Nanobody design against a DUF4222 protein

Our starting design is a 124-residue nanobody with no reliably predicted position on its target, a DUF4222 domain-containing protein from Enterobacteriaceae.

Starting nanobody: EVQLVESGGGVVQPGRSLRLSCAASGFTLSFRGMHWVRQAPGKGLEWIGNIKVRGSTNYNPSLKSLVTISRDDSTNTLYLQMNSLRAEDTAIYYCARPGRSDDDDDDFDDFDYWGKGTLVTVSS

Target: MFSLVQRGQLYADDNGWPVIIYDCDARRVVCRRENGRLRPVSIGEFNGRFERLEHDEYRQIKAEMAQEENIKNLRALRGRSG

Folding the sequences together gives this model.
Amino acid sequence: MFSLVQRGQLYADDNGWPVIIYDCDARRVVCRRENGRLRPVSIGEFNGRFERLEHDEYRQIKAEMAQEENIKNLRALRGRSG
Amino acid sequence: EVQLVESGGGVVQPGRSLRLSCAASGFTLSFRGMHWVRQAPGKGLEWIGNIKVRGSTNYNPSLKSLVTISRDDSTNTLYLQMNSLRAEDTAIYYCARPGRSDDDDDDFDDFDYWGKGTLVTVSS
């Protein structure tokens, strides 16, 4: 294997932000974040900062992101009423 | 509800080793890149290294031969192993969790949570 980066593969950056490979060529990898934003990353930066995820890992990380966002929203409401 | 609690600091003699712990709660440690940072008395923050989601690590080149970062997913705990300690390693050691920014600058390393730190004093 498959050291080749391909469209549709699942990765996380070094901070744990999950991405899907949108496009790639000899110079760069274009990553799509959950919010739909596309970010071109040079091959060198990609290889140094990104890690391949399994499907279950990707889904679990996304679930935790959603849970944290819900908790932040609830706390903001409680702080205002507090 | 996110908390990071460092422990394991204390007074050690030069040349000895020490392992610091960072107990995490309120989130799954292995879903985040985690960092160790230290601050010597009267000096600025110095980045030690990080551990990524799948466990690969990056280290400050000046410290690479002296430190090892690891984690235990079953206890949700991050570790910093330090070897061959020197007086210049005296510092408060912090573990830190990077935030996930929604802006376009993904080179920016903002930490959203820090521990209180644990003091390591290396002295004879």

Nobody has measured binding here; every structure and outcome is a computed prediction. Residues are numbered sequentially along each chain, not by an antibody scheme. All substitutions lie in the binder's three recognition loops, CDR1 to CDR3, and each candidate is compared with the parent sequence, the best design so far.

1. What do two tyrosines bring, Thr28Tyr in CDR1 and Lys52Tyr in CDR2? The candidate scores below the parent sequence. Aromatic rings often serve interfaces well, but neither design docks convincingly, so no contact explains the drop.

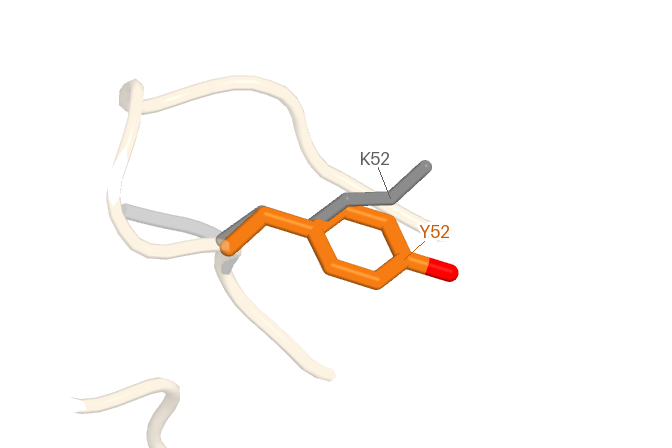
Lys52Tyr, with the old binder overlaid on the new pose, the old side chain gray and the new orange; target residues, blue in close-ups, are too distant to appear. Dashes in these pictures mark polar contacts in a single prediction; some don't hold up in repeat predictions, and the text doesn't count them.

2. How about Arg97Asn, Ser101Ile and Asp107Lys in CDR3? They score level with the parent sequence, which we keep. Removing one charge, reversing another and adding a hydrophobic branch leaves the placement uncertain.

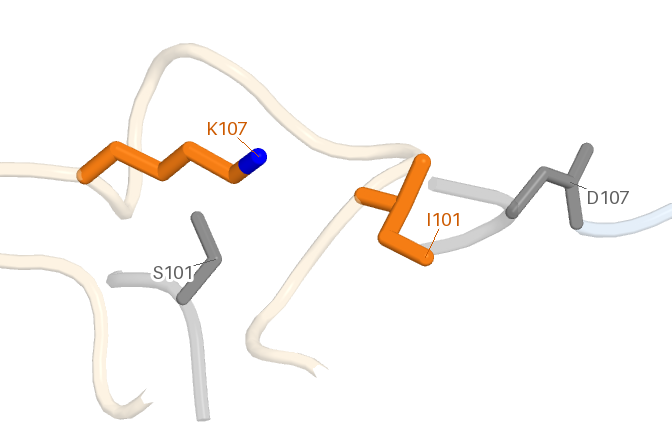
Ser101Ile and Asp107Lys, with the old binder overlaid on the new pose and no target residue near enough to draw.

3. What if Gly33Leu in CDR1 joins Gly99Val and Asp104Glu in CDR3? This scores below the parent sequence. Replacing glycines restricts a loop's shapes, though without a dependable pose we cannot tell whether that matters.

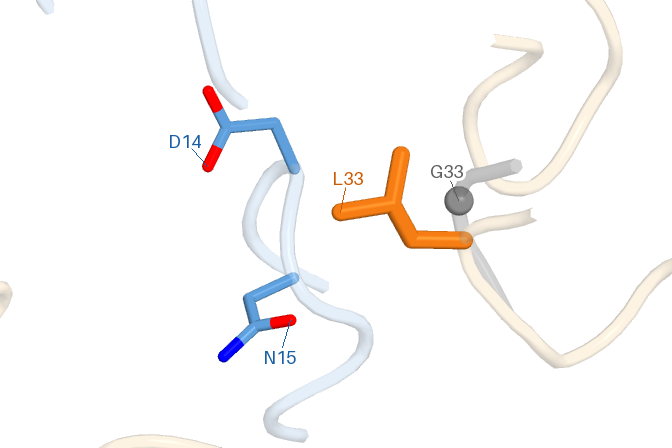
Gly33Leu, with target Asp14 and Asn15.

4. How does CDR3 take Pro98Thr, Arg100Gly and Asp104Trp? The result scores below the parent sequence. The loop gains backbone freedom and a large ring, but finds no settled site.

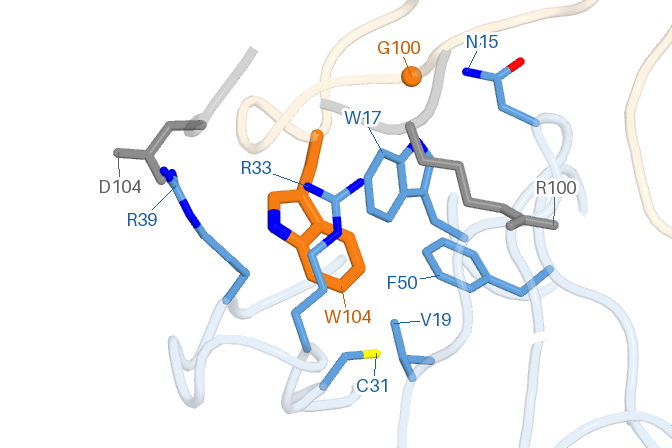
Asp104Trp and Arg100Gly, with the old binder overlaid on the new pose and target residues including Asn15, Trp17, Arg33 and Arg39.

5. And CDR2, with Arg54Leu and Ser56His? The pair scores below the parent sequence. A positive charge goes and a small hydroxyl side chain becomes a ring, with no trustworthy contacts to interpret.

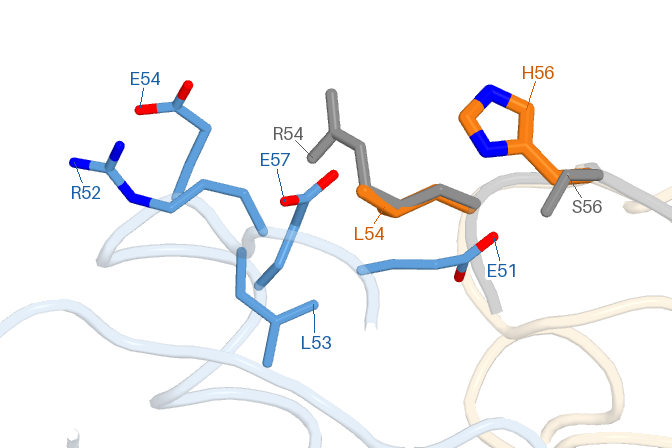
Arg54Leu and Ser56His, with target Glu51 through Glu54 and Glu57.

6. What follows from Asp103Ser and Asp104Pro in CDR3's acidic stretch? The candidate scores about the same and is set aside. Shedding two negative charges leaves the docking unresolved.

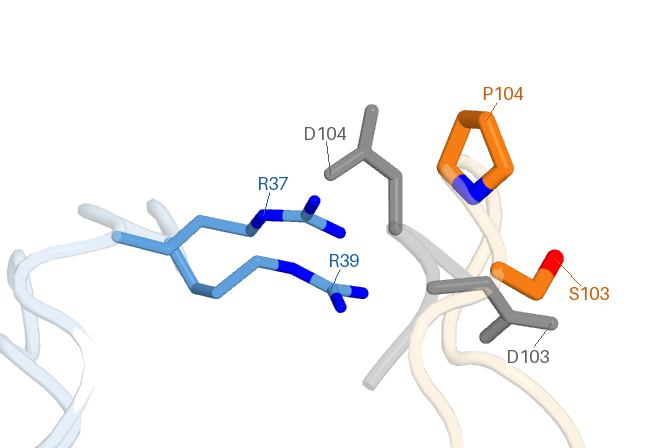
Asp103Ser and Asp104Pro, with target Arg37 and Arg39.

7. Do Arg97Lys and Asp103Gln, both in CDR3, make a difference? Hardly any, so the parent sequence stays. One preserves a positive charge, the other neutralizes an acid, and the binder's position remains in doubt.

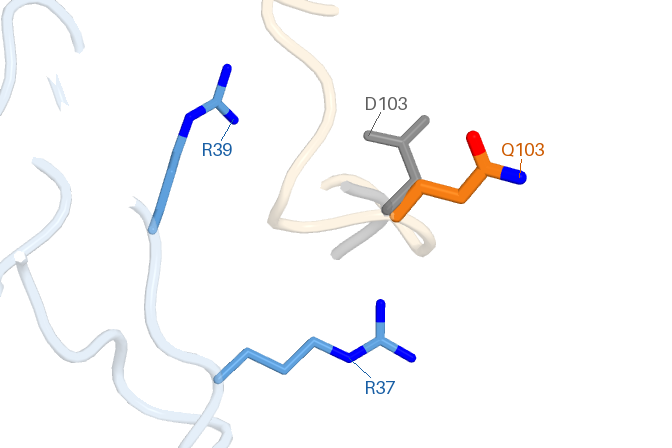
Asp103Gln, with target Arg37 and Arg39.

8. Where do Phe27His in CDR1 and Lys52Gln in CDR2 land? They score below the parent sequence. A ring becomes more polar and a charge disappears, but the uncertain complex offers no explanation.

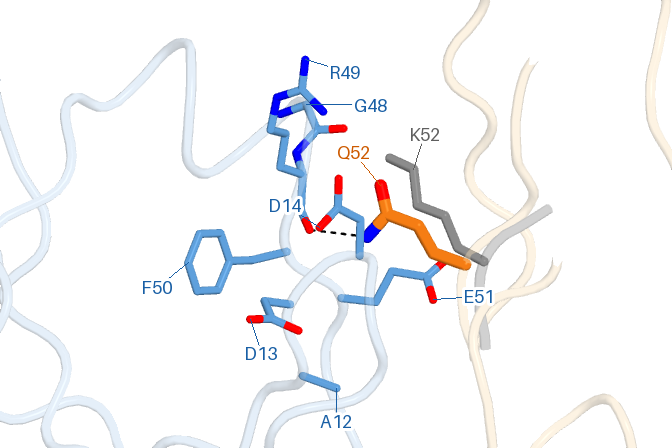
Lys52Gln, with target Ala12 through Asp14 and Gly48 through Glu51.

9. What about Thr28Glu in CDR1 with Asp102Gln and Asp106Gly in CDR3? Together they score below the parent sequence. Shifting negative charge between the loops produces no well-defined interface.

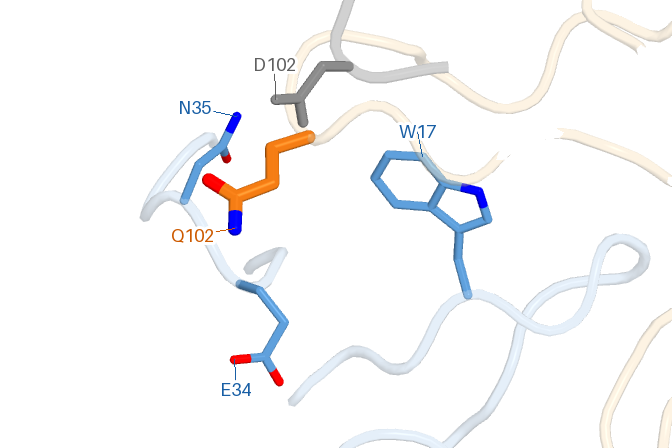
Asp102Gln, with target Trp17, Glu34 and Asn35.

10. How do Asn50Asp and Arg54Pro fare in CDR2? This candidate scores below the parent sequence. The loop becomes more acidic and more constrained, still without a clear pose. Candidate 5 also loses binder Arg54, but neither isolates that loss.

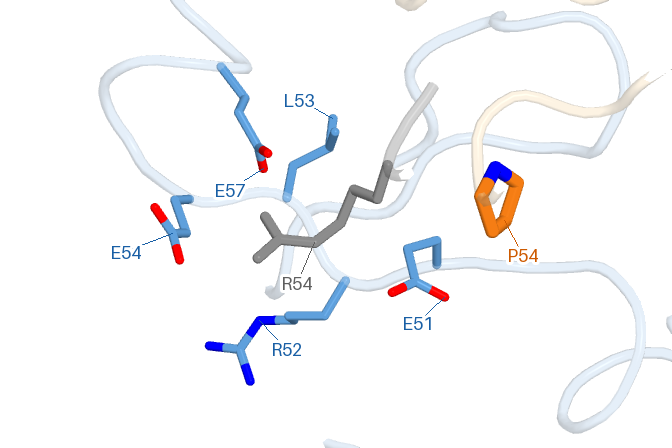
Arg54Pro, with target Glu51 through Glu54 and Glu57.

11. What comes of Asn50Tyr in CDR2 plus Arg97Lys and Asp106Gln in CDR3? The trio scores below the parent sequence, which is still our starting design. An extra ring and one fewer acid yield no credible contacts.

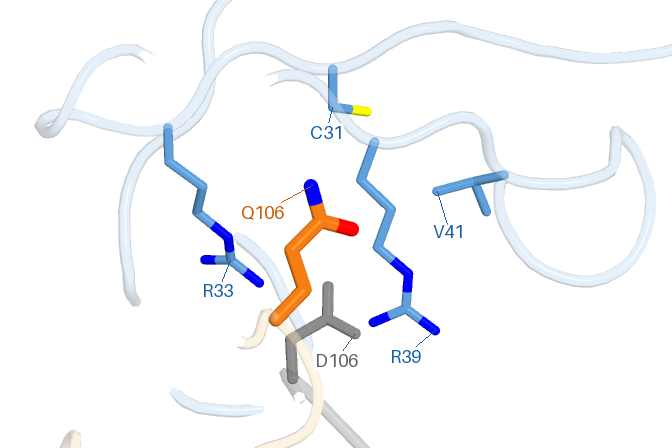
Asp106Gln, with target Cys31, Arg33, Arg39 and Val41.

12. What happens with Pro98Gln and Arg100Tyr in CDR3? The candidate scores above the parent sequence and replaces it. Where there was no dependable pose, binder Gln98 now rests against target Asn15, and binder Tyr100 lies against target Gly16, Trp17 and Met65. A ring plausibly suits this largely nonpolar patch better than charged arginine, or than the glycine of candidate 4, which has no side chain to offer. Removing proline may also let the loop adjust, although candidate 4 shows that this is no guarantee. The two substitutions arrive together and share the credit.

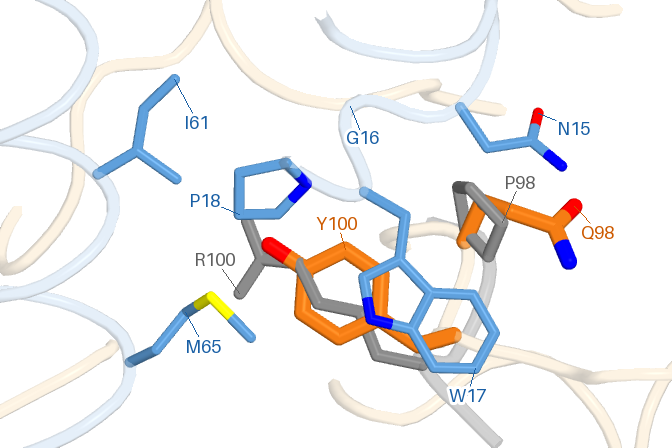
Arg100Tyr and Pro98Gln, with target Asn15 through Pro18, Ile61 and Met65.

13. How does this parent sequence respond to Lys52Arg in CDR2 with Arg97Phe and Ser101Pro in CDR3? The candidate scores far below it, and the pose becomes unreliable. In the parent sequence, binder Lys52 forms a salt bridge with target Asp14, binder Arg97 forms another with target Glu68, and binder Ser101 grazes target Trp17. Phenylalanine cannot pair with an acid, arginine keeps lysine's charge but alters its reach, and proline may bend the loop. Any of these could contribute.

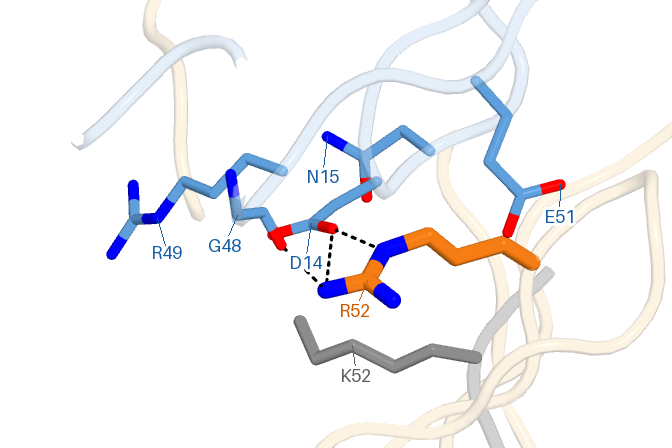
Lys52Arg, with target Asp14, Asn15, Gly48, Arg49 and Glu51.

14. What of Val53Leu in CDR2 with Arg97Trp in CDR3? They score below the parent sequence, and the docking loses definition. Beforehand, binder Val53 nestles against target Asp14 and Asn15, with a backbone-to-backbone hydrogen bond to Asp14. As in candidate 13, an aromatic ring replaces the arginine paired with target Glu68, which makes that lost salt bridge a reasonable suspect, though unproven.

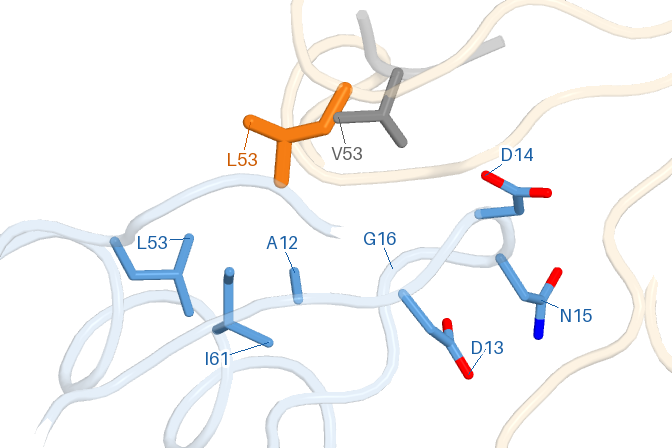
Val53Leu, with target Ala12 through Gly16, Leu53 and Ile61.

15. What do Ser101Thr and Asp107Ser do for CDR3? They score above the parent sequence, and both are carried forward. Threonine, a methyl group larger than serine, brushes target Asn15 as well as Trp17. Binder position 107 has no lasting target contact before or after. Elsewhere, binder Asp104 gains a salt bridge with target Arg49, so the benefit may come indirectly, from how the loop lies.

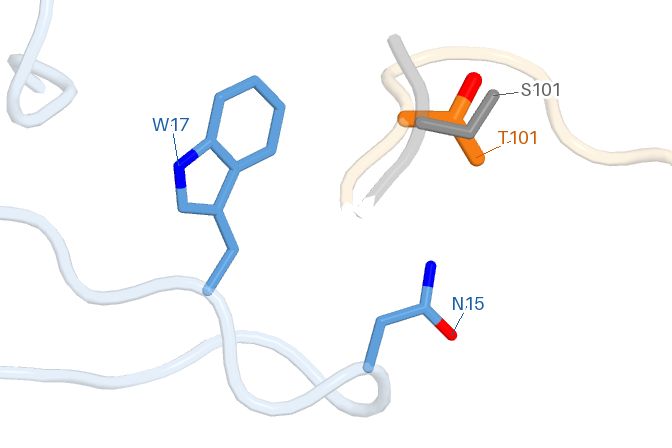
Ser101Thr, with target Asn15 and Trp17.

16. Where does Phe31Leu in CDR1 take us, alongside Val53Leu and Arg54Gly in CDR2? To a rough tie, so the parent sequence stands. Binder Leu31 keeps phenylalanine's contacts with target Gln60 and Ile61 and adds Glu57. Binder Leu53 retains the backbone hydrogen bond to target Asp14 while its packing shifts to target Glu51. Binder Gly54 only skims Glu51, giving up arginine's salt bridge there and its hydrogen bond to the target's Gly48 backbone. Meanwhile, binder Arg32 gains a hydrogen bond to the target's Asn15 backbone. Gains and losses may simply cancel.

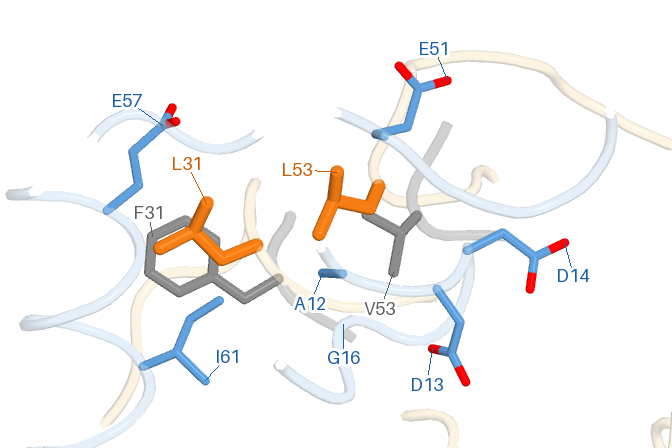
Phe31Leu and Val53Leu, with target residues including Asp14, Glu51, Glu57 and Ile61.

17. What if each loop changes, with Gly33Asn, Val53Leu and Gln98Arg? This candidate scores far above the parent sequence and takes its place. Where glycine scarcely reaches target Asn15, binder Asn33 hydrogen-bonds to it. Binder Arg98 lies against that same asparagine, as glutamine does, and binder Arg32 gains a hydrogen bond to its backbone. Binder Leu53 leaves target Asp14 and Asn15 for Glu51. Binder Arg54 trades its Glu51 salt bridge for a hydrogen bond to the target's Arg52 backbone, and binder Phe31 reaches target Glu57. Better polar pairing around Asn15 is an attractive explanation, since an amide can both donate and accept hydrogen bonds. Val53Leu also appears in candidates 14 and 16 without a gain, but nothing isolates any one substitution.

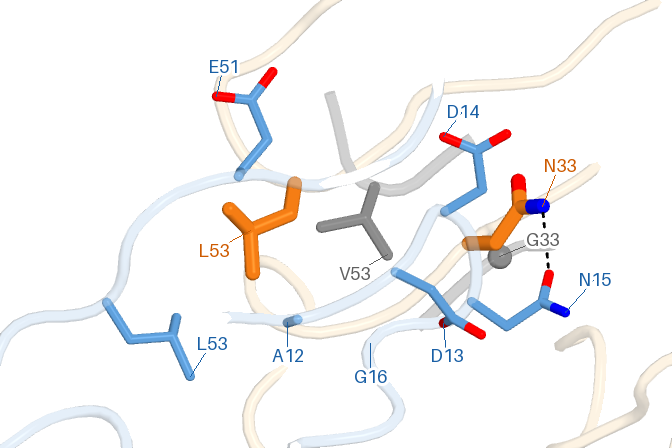
Val53Leu and Gly33Asn, with target Ala12 through Gly16, Glu51 and Leu53.

18. How do Thr28His and Phe31Ser in CDR1 combine with Asp102Trp in CDR3? They score far below the parent sequence, leaving no convincing pose. In the parent sequence, binder Thr28 hydrogen-bonds to target Gln60 and Glu64, and binder Phe31 covers Glu57, Gln60 and Ile61 on the same helical surface. Binder Asp102 forms salt bridges with target Arg33 and Arg39. Histidine may not fit threonine's bonding geometry, serine offers little surface for packing, and tryptophan has no charge, so several anchors probably fail at once.

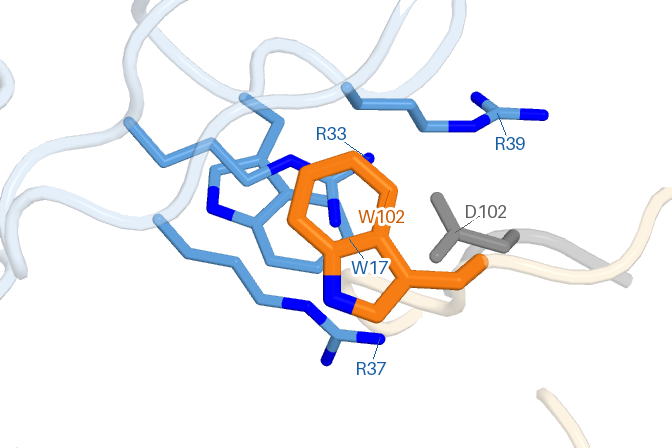
Asp102Trp, with the candidate overlaid on the earlier pose beside target Trp17, Arg33, Arg37 and Arg39.

19. What should we expect from Tyr100Phe and Asp102Lys in CDR3? The pair scores far below the parent sequence. Binder Phe100 keeps tyrosine's contacts with target Asn15, Gly16, Trp17 and Met65. Binder Lys102, however, loses the salt bridges to target Arg33 and Arg39 and sits near another positive charge, target Lys72. Binder Leu53 also shifts from target Glu51 to the target's own Leu53. The charge reversal seems the likelier cause, in keeping with candidate 18, though a role for tyrosine's hydroxyl cannot be excluded.

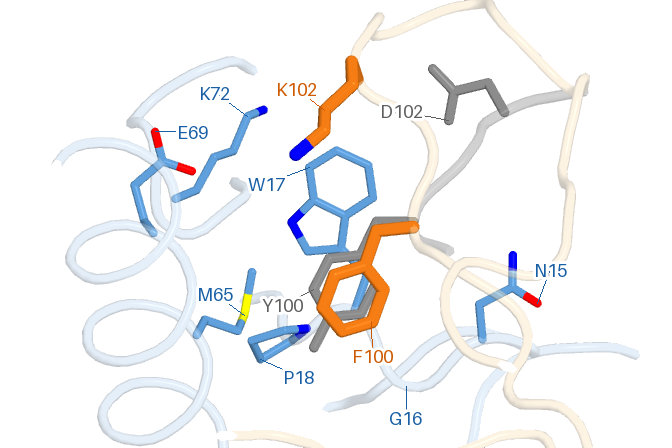
Tyr100Phe and Asp102Lys, with target Asn15 through Pro18, Met65, Glu69 and Lys72.

The best design overall is candidate 17, which scores far above the start and has a confidently predicted interface. Relative to the start, it carries Gly33Asn, Val53Leu, Pro98Arg, Arg100Tyr, Ser101Thr and Asp107Ser.

Final nanobody: EVQLVESGGGVVQPGRSLRLSCAASGFTLSFRNMHWVRQAPGKGLEWIGNIKLRGSTNYNPSLKSLVTISRDDSTNTLYLQMNSLRAEDTAIYYCARRGYTDDDDDSFDDFDYWGKGTLVTVSS

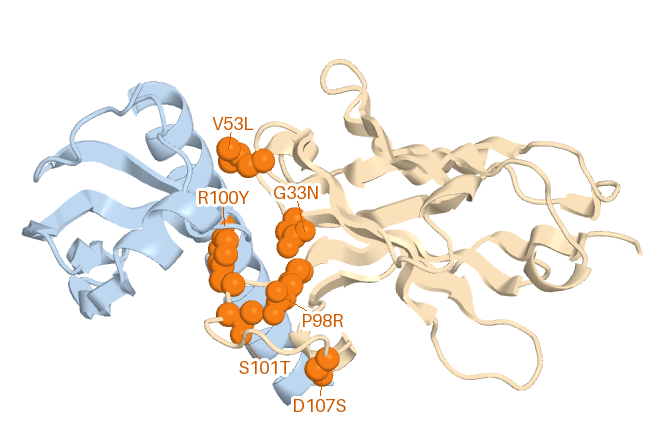
The whole final complex, with the target pale blue, the binder pale orange and side chains that differ from the start as orange spheres.

So what does this target want from a binder? The predictions favor an aromatic ring at binder position 100, against target Gly16, Trp17 and Met65. They also favor polar partners around target Asn15, where binder Arg32, Asn33 and the Thr101 backbone supply hydrogen bonds and Arg98 packs alongside. Along the target's helical surface, they favor a small hydrogen-bonding side chain at binder position 28 and a sizeable hydrophobic one at 31, while binder Leu53 rests on target Glu51 nearby.

Around this center, the modelled charges are mostly complementary: binder Lys52, Arg54 and Arg97 meet target Asp14, Glu57 and Glu68 respectively, and binder Asp102 meets target Arg33 and Arg39. One mismatch, binder Asp112 near target Glu68, remains untested. Because substitutions always come in groups, each position's importance is an inference, but the predictions argue against an aromatic residue at binder position 97, against replacing Thr28 and Phe31 with histidine and serine, and especially against removing or reversing the negative charge at 102.